Nanobody substitutions against a JAB domain-containing protein from Bacillales

The site on this JAB domain-containing protein posed a problem of mixed chemistry. Arginines and acidic residues lay among isoleucines, leucines and other nonpolar side chains, spread over helices, strands and loops. A binder had to cover the nonpolar surface without burying charges that lacked a partner. All structures and outcomes here were computed rather than measured, so statements about binding are a model's predictions.

Target sequence: MVQEVEARYVIRCPEDAAKTAARFIGDDDREVFFVMCLNTKNEVVAVHRCHVGALNMSVVHPREVFKVAILNNAASIIVAHQYPSGNVTPSREDVEITQRLAETGKIIGIEVLDHVIINYKAEYTSLRERGVFLE

Starting nanobody, 119 residues: EVQLVESGGGLVQPGGSLRLSCAASGFTFSDYSMSWVRQAPGKGLEWVSYINDNGGRTNYADSVKGRFTISRDNSKNTLYLQMNSLRAEDTASYYCARVPTYDGGRAVWGQGTLVTVSS

Folding the sequences together gives this model.
């Protein structure tokens, strides 16, 4: 589900990304994986919920993520993930999908800036802060 | 020229302490988040710690949490890692890294400083 945004949300750092992602999650306590599409000014222009409910990370495929990004003319994307437990600790699968998305983004020309794991309490882990993008 | 230069490594006994420094030049240090990354002999890279641009947010790998403290002095363009209660498994080359930014600032790495923890 793609949601156009009514206000400018500028994403300059992982904290901005987490706060913005939390706004689009609202009070939804289900497992959600979603994509924020950014323009060249790092403003969010679209948000898409790729999965809601019991998420199997093996079904999050770059094809589905980048379809959304391409259709919305994204210059870059940030992906976000909420676990129902509220735990913001990244799994091995979170790291693996992030690396796969980042590599695909380099090929397609739509950069993946970060993967943030968030909860409803505004707590977050940025995989960029955890060194996943130090290459 | 963008440069990161680490110092402060050396030989220390288990339980000891060391303070690593990383001198930054060639860029506006206060605009960037920084990390420490280590590589044990014959092993891959292991992320150790992160600090954001103003020092207000830090993160640590579970293996060092409670023993290591990352800090920075933006007036001196210097990043620090205070390492306490050192263990043999902390033996590694320690690298200072500039974290890539959302607006295209690239990663930059220092050349490393060796820490050896041995009796």
């Amino acid at each position: 589900m793609v949601q156009e945004v009514e206000a400018r949300y500028v994403i300059r750092c992982p904290e901005d990304a987490a706060k913005t992602a939390a706004r689009f999650i609202g009070d939804d306590d289900r497992e959600v994986f979603f994509v924020m599409c950014l323009n060249t000014k790092n403003e969010v222009v679209a948000v898409h919920r790729c999965h809601v409910g019991a998420l199997n990370m093996s079904v999050v495929h770059p094809r589905e993520v980048f379809k959304v990004a391409i259709l919305n003319n994204a210059a870059s994307i940030i992906v976000a993930h909420q676990y129902p437990s509220g735990n913001v600790t990244p799994s091995r699968e979170d790291v693996e999908i992030t690396q796969r998305l980042a590599e695909t983004g380099k090929i397609i020309g739509i950069e993946v800036l970060d993967h943030v794991i968030i909860n409803y309490k505004a707590e977050y882990t940025s995989l960029r802060e955890r060194g996943v993008f130090l290459e | 020229e963008v440069q990161l230069v680490e110092s402060g490594g050396g030989l220390v006994q288990p339980g000891g302490s060391l303070r690593l420094s990383c001198a930054a030049s060639g860029f506006t240090f206060s605009d960037y988040s920084m990390s420490w990354v280590r590589q044990a002999p014959g092993k891959g890279l292991e992320w150790v710690s992160y600090i954001n641009d103003n020092g207000g947010r830090t993160n640590y790998a579970d293996s060092v949490k409670g023993r290591f403290t990352i800090s920075r002095d933006n007036s001196k363009n210097t990043l620090y890692l205070q390492m306490n209660s050192l263990r043999a498994e902390d033996t590694a080359s320690y690298y200072c890294a500039r974290v890539p930014t959302y607006d295209g600032g690239r990663a930059v790495w220092g050349q490393g400083t060796l820490v050896t923890v041995s009796s």

Residues were numbered sequentially along each chain, not by an antibody scheme. In the starting model, the binder's CDR2 residues Y50, R57 and N59 gathered around the target's E129. In CDR3, P100 met the target's R128, and Y102 lay against a patch that included I11, C13 and L113. Framework residues W47 and W109 touched the target near its C terminus. Each trial was built on and compared with the baseline, the best design up to that point.

Trial 1. Three substitutions, Y to F at position 32 (CDR1), R to Y at position 57 (CDR2) and R to K at position 106 (CDR3), greatly reduced predicted binding. The variant could not be placed reliably on the target. Neither Y32 nor R106 had made a persistent contact, whereas R57 had formed a salt bridge with the target's E129 and hydrogen bonds to its Y124. Tyrosine cannot supply that positive charge, which made position 57 the likeliest cause, although the substitutions were not separated. The starting design remained the baseline.

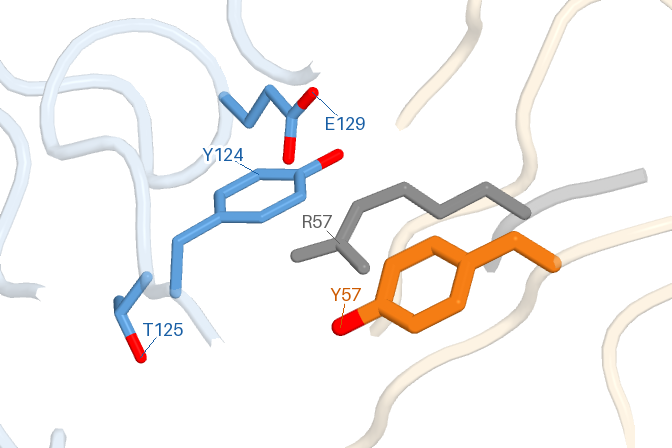
R to Y at position 57 near Y124, T125 and E129, with the old side chain in gray, the new one in orange and target residues in blue. The close-ups each come from a single predicted structure, whose polar contacts are dashed; the text goes by what most predictions agree on, which may be fewer bonds.

Trial 2. With P to Y at position 100 in CDR3, the nanobody was predicted to bind much more weakly, and its position on the target became uncertain. P100 had rested against the target's R128 and L134 and hydrogen-bonded to R128 through its backbone. Proline is compact and restricts the backbone, so a bulky tyrosine may have crowded this spot or loosened the loop. The substitution was discarded.

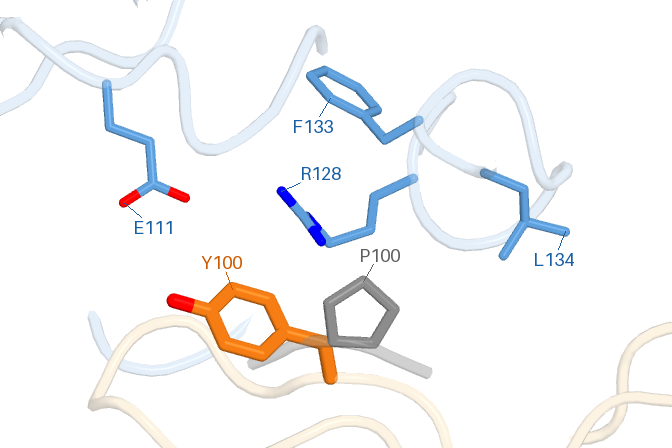
P to Y at position 100, with the target's E111, R128, F133 and L134.

Trial 3. Y to N at position 102 in CDR3 was predicted to impair binding severely, and no dependable complex emerged. Y102 had contacted the target's I11, R12, C13, P14, I78, L113 and R128 and hydrogen-bonded to D114. Asparagine can form hydrogen bonds, but it was probably too short and polar to cover this largely nonpolar patch. Tyrosine was retained.

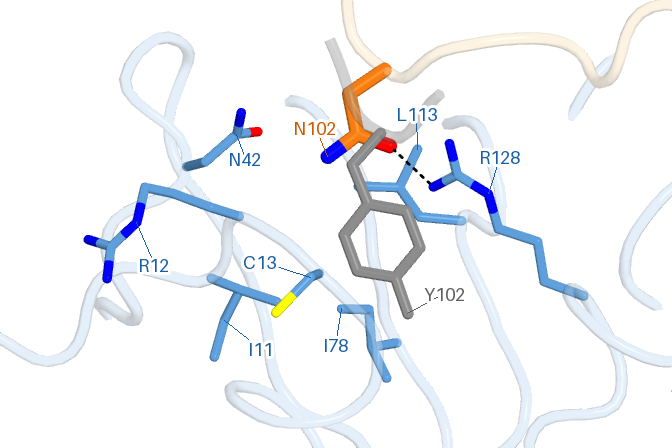
Y to N at position 102, with the target's I11, R12, C13, N42, I78, L113 and R128.

Trial 4. Predicted binding was improved by S to G at position 33 in CDR1. Neither residue made a lasting contact with the target, so the contacts did not explain the gain. Removing the side chain may have given neighboring loops room to settle. The G33 design became the baseline.

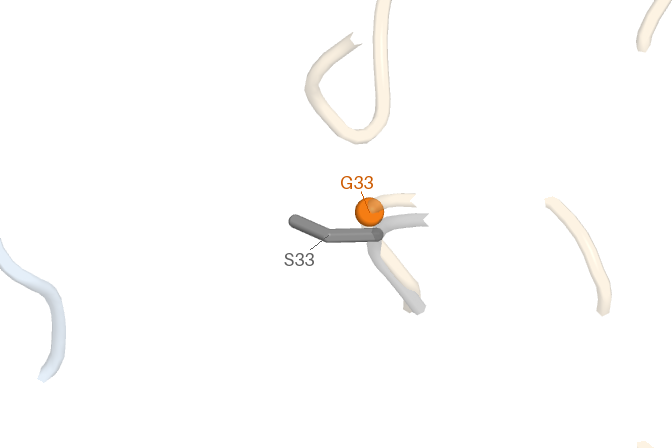
S to G at position 33, with no target residue close enough to be drawn.

Trial 5. Y to I at position 102 brought a large reduction in predicted binding. Isoleucine still touched the target's I11, C13 and L113, but no longer reached R12, P14, I78 or R128. The hydrogen bond to D114 disappeared, as did one that the baseline made from the backbone of Y102 to the target's N42. Nonpolar character alone evidently could not replace a long, flat ring with a polar tip. The baseline stood.

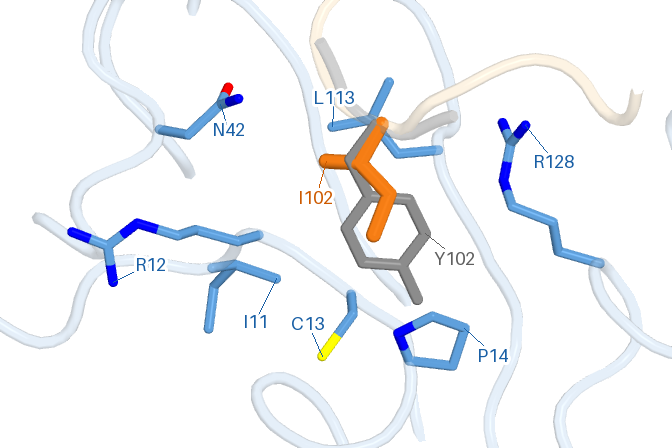
Y to I at position 102, with the target's I11, R12, C13, P14, N42, L113 and R128.

Trial 6. T to S at position 101 in CDR3 left predicted binding essentially unchanged. Both residues only grazed the target's R128, suggesting that the methyl group of threonine contributed little. Elsewhere, the binder's D103 gained a salt bridge with the target's R12 and a hydrogen bond to N42, without a net benefit. The variant was not adopted.

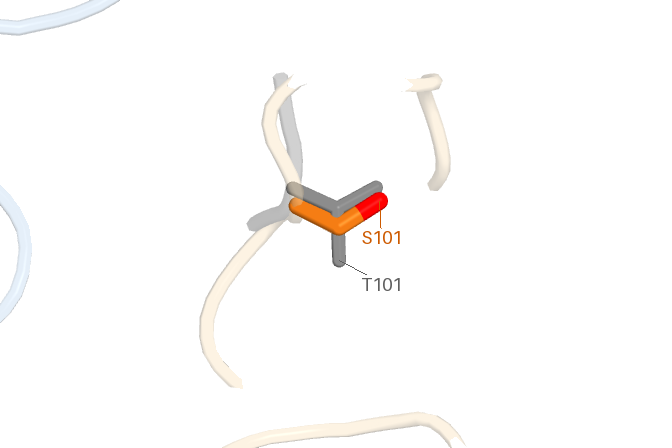
T to S at position 101, with no target residue near enough to appear.

Trial 7. The variant with Y to K at position 102 was predicted to bind far more weakly and had no well-defined placement. Lysine could in principle pair with the target's D114, but it offered no ring to spread over I11, C13 and L113, and it would bring a positive charge near R12 and R128. Together with the asparagine and isoleucine results, this suggested that the patch needed tyrosine's combination of shape and hydrogen bonding. Y102 stayed.

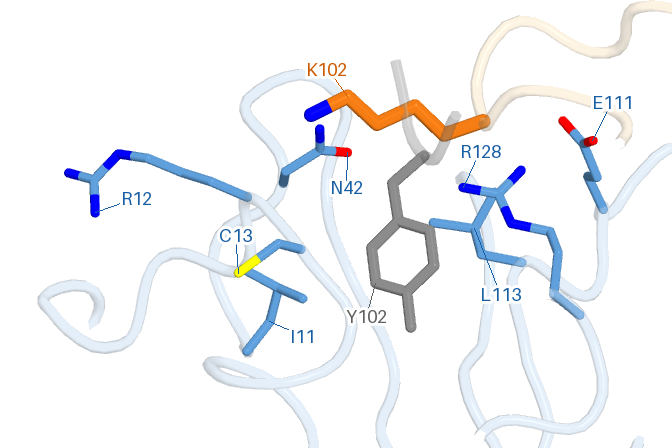
Y to K at position 102, with the target's I11, R12, C13, N42, E111, L113 and R128.

Trial 8. S to D at position 35 in CDR1 was predicted to improve binding. Serine had only brushed the target's E129, whereas aspartate lay against L134, and the binder's P100 gained a contact with the target's F133. No salt bridge appeared, so the gain could not be assigned to charge pairing. A small adjustment in the fit against the target's C-terminal residues was a plausible explanation. D35 joined G33 in the baseline.

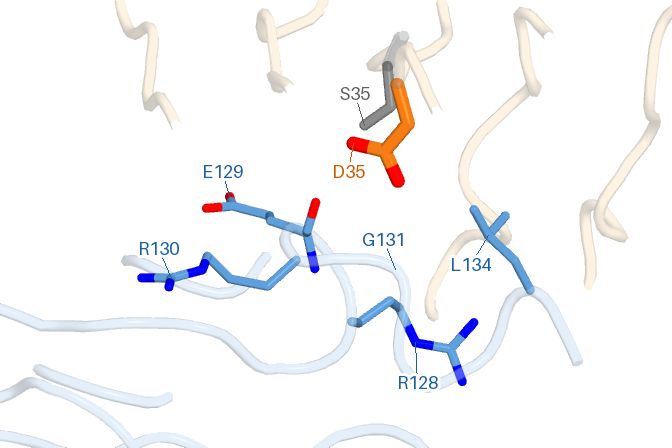
S to D at position 35, with the target's R128, E129, R130, G131 and L134.

Trial 9. Predicted binding was about the same after D to L at position 103 in CDR3. Aspartate had no consistent contact in the baseline, and leucine made only glancing ones with the target's R12 and N42. Tolerance of both a charged and a nonpolar side chain suggested a position at the rim of the interface. The substitution was set aside.

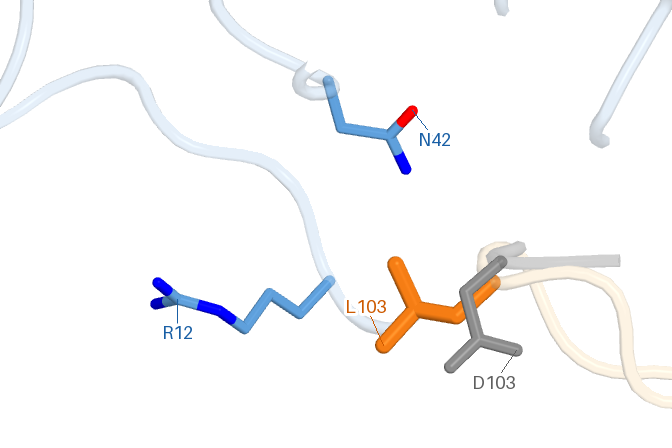
D to L at position 103, with the target's R12 and N42.

Trial 10. F to I at position 29 in CDR1 made no appreciable difference to predicted binding. Neither side chain engaged the target. This residue usually points into the nanobody's own core, where another nonpolar side chain could plausibly serve. The baseline kept F29.

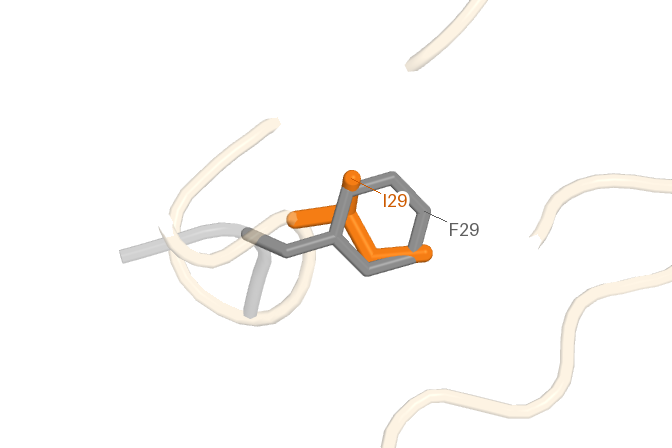
F to I at position 29, with no target residue within drawing range.

Trial 11. After N to S at position 52 in CDR2, predicted binding was effectively unchanged. One small polar residue replaced another, and neither held a contact with the target, so there was little to gain or lose. N52 was kept.

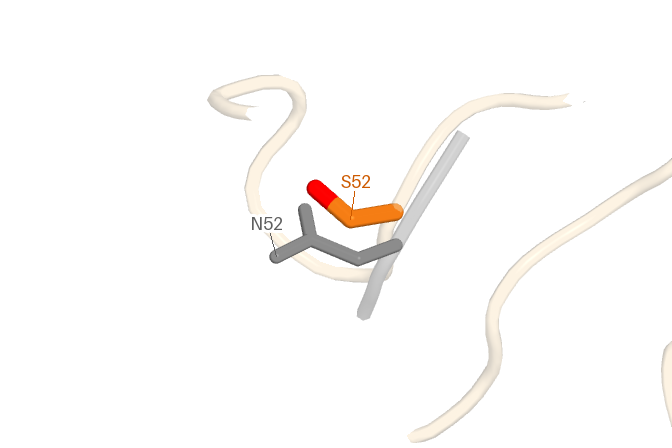
N to S at position 52, with no target residue close enough to be shown.

Trial 12. Combining D to F at position 35, Y to N at position 50 (CDR2) and P to Q at position 100 was predicted to impair binding greatly. F35 touched the target's E129 and G131 as well as L134. N50 stayed against E129 but lacked the hydrogen bond that Y50 had made. Q100 contacted and hydrogen-bonded to the target's R128 but lost F133. The binder's V99 gained contact with E129, while its A97 and A107 lost contact with L134, and W109 lost a hydrogen bond to the L134 backbone. The bulky phenylalanine may have displaced the target's tail, or the loss of proline may have reshaped CDR3, but no single cause could be identified. None of the substitutions was carried forward.

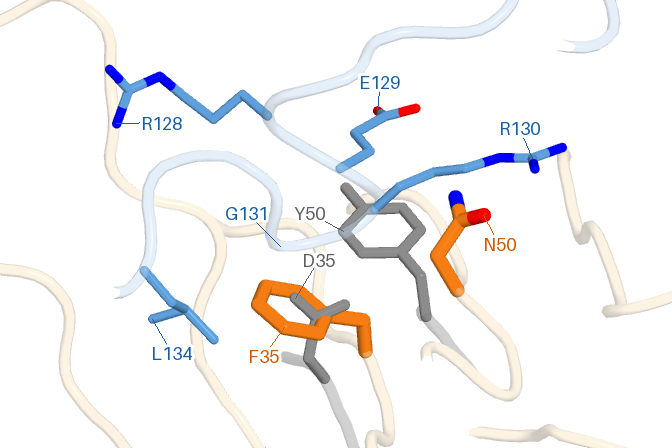
D to F at position 35 and Y to N at position 50, with the target's R128, E129, R130, G131 and L134.

Trial 13. With N to F at position 59 (CDR2), T to S at position 101 and D to L at position 103, the nanobody was predicted to bind more tightly. N59 had made only marginal contact with the target's E129, whereas F59 lay against both E129 and R130, whose long side chains offer nonpolar stretches to a ring. S101 gave up a faint contact with R128, and L103 settled against R12. The framework residues V37 and W47 gained contacts with the target's L134 and G131, respectively. Hydrogen bonds from Y50 to E129 and from R57 to the Y124 backbone were lost, along with the contact between A97 and L134. Because S101 and L103 had each been neutral alone, F59 was the likeliest contributor, but it was never tested by itself. All three entered the baseline.

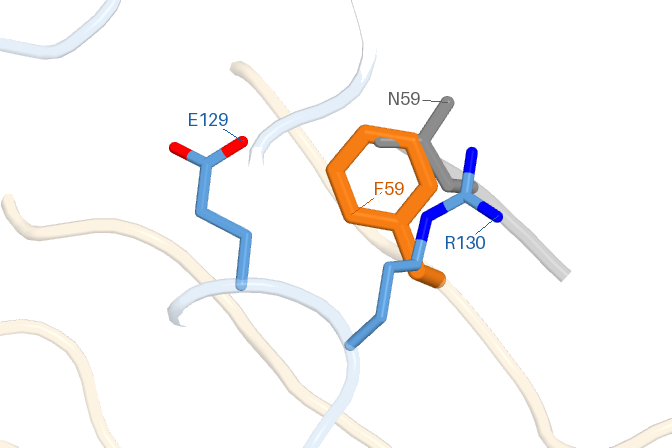
N to F at position 59, with the target's E129 and R130.

Trial 14. N to S at position 52, applied to the new baseline, again left predicted binding about level. Both residues still lacked a stable contact with the target, despite the altered CDR2. The substitution was not adopted.

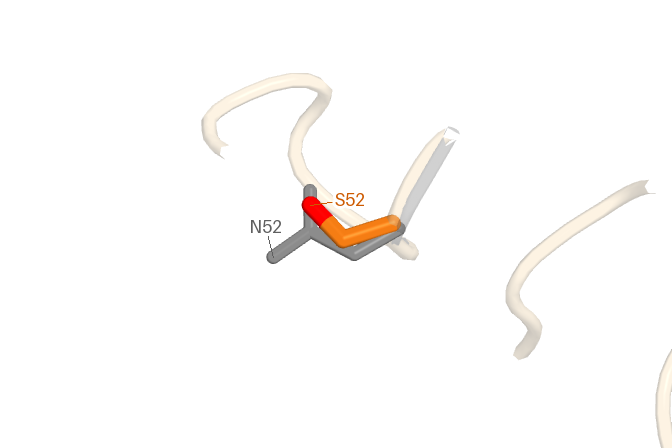
N to S at position 52, again with no target residue close enough to be drawn.

Trial 15. R to F at position 57, P to I at position 100 and L to N at position 103 together reduced predicted binding sharply, leaving no trustworthy model of the complex. In the baseline, R57 had formed the salt bridge with the target's E129, P100 had rested on R128, and L103 had touched R12. Position 103 had already tolerated dissimilar residues, so loss of the charge or of the proline was more suspect, though neither was isolated here. The baseline was retained.

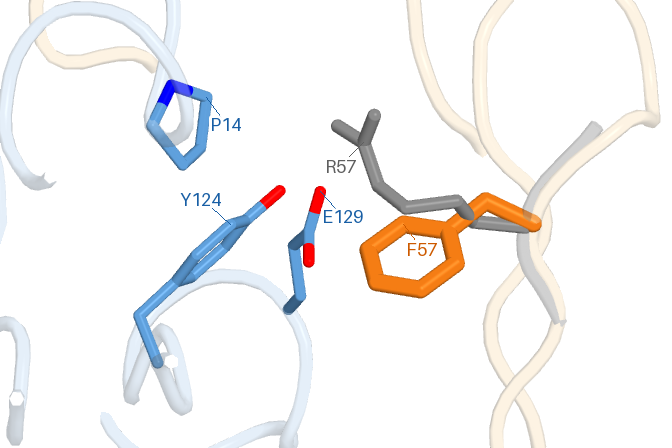
R to F at position 57, with the variant laid onto the earlier design's pose beside the target's P14, Y124 and E129.

The best design was that of trial 13, which differed from the start by G33, D35, F59, S101 and L103. It was predicted to bind much more tightly than the starting nanobody, and its interface was modelled with confidence.

Final sequence: EVQLVESGGGLVQPGGSLRLSCAASGFTFSDYGMDWVRQAPGKGLEWVSYINDNGGRTFYADSVKGRFTISRDNSKNTLYLQMNSLRAEDTASYYCARVPSYLGGRAVWGQGTLVTVSS

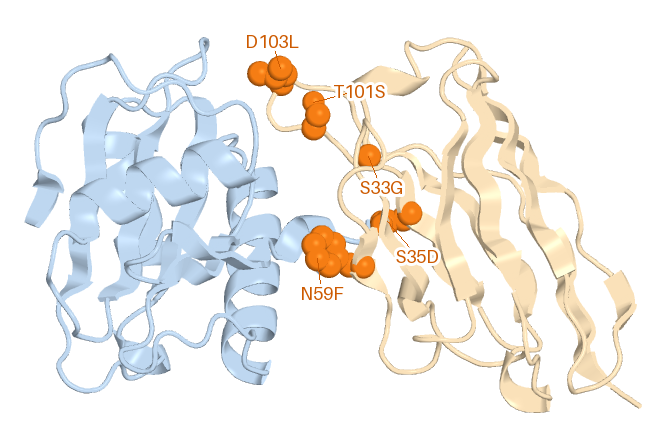
The whole final complex, with the target in pale blue, the binder in pale orange and the side chains that differ from the start as orange spheres.

The predictions favored a binder with tyrosine at position 102, covering the target's patch around I11, C13, I78 and L113 and hydrogen-bonding to D114. Short polar, branched nonpolar and positively charged replacements all fared poorly there. They also favored a compact, rigid proline at position 100 against the target's R128. Around the target's E129, the preferred arrangement was a positive R57 with the aromatic Y50 and F59, although the evidence for each came from combined substitutions. The framework completed the interface, with W47 against the target's R130 and G131, and V37 and W109 against L134. Glycine was preferred over serine at position 33 and aspartate over serine at position 35, while positions 29, 52, 101 and 103 tolerated the single substitutions tried. The changes to avoid were replacing Y102 or P100 and, less certainly, removing the charge at position 57, adding bulk at position 35 or shortening Y50.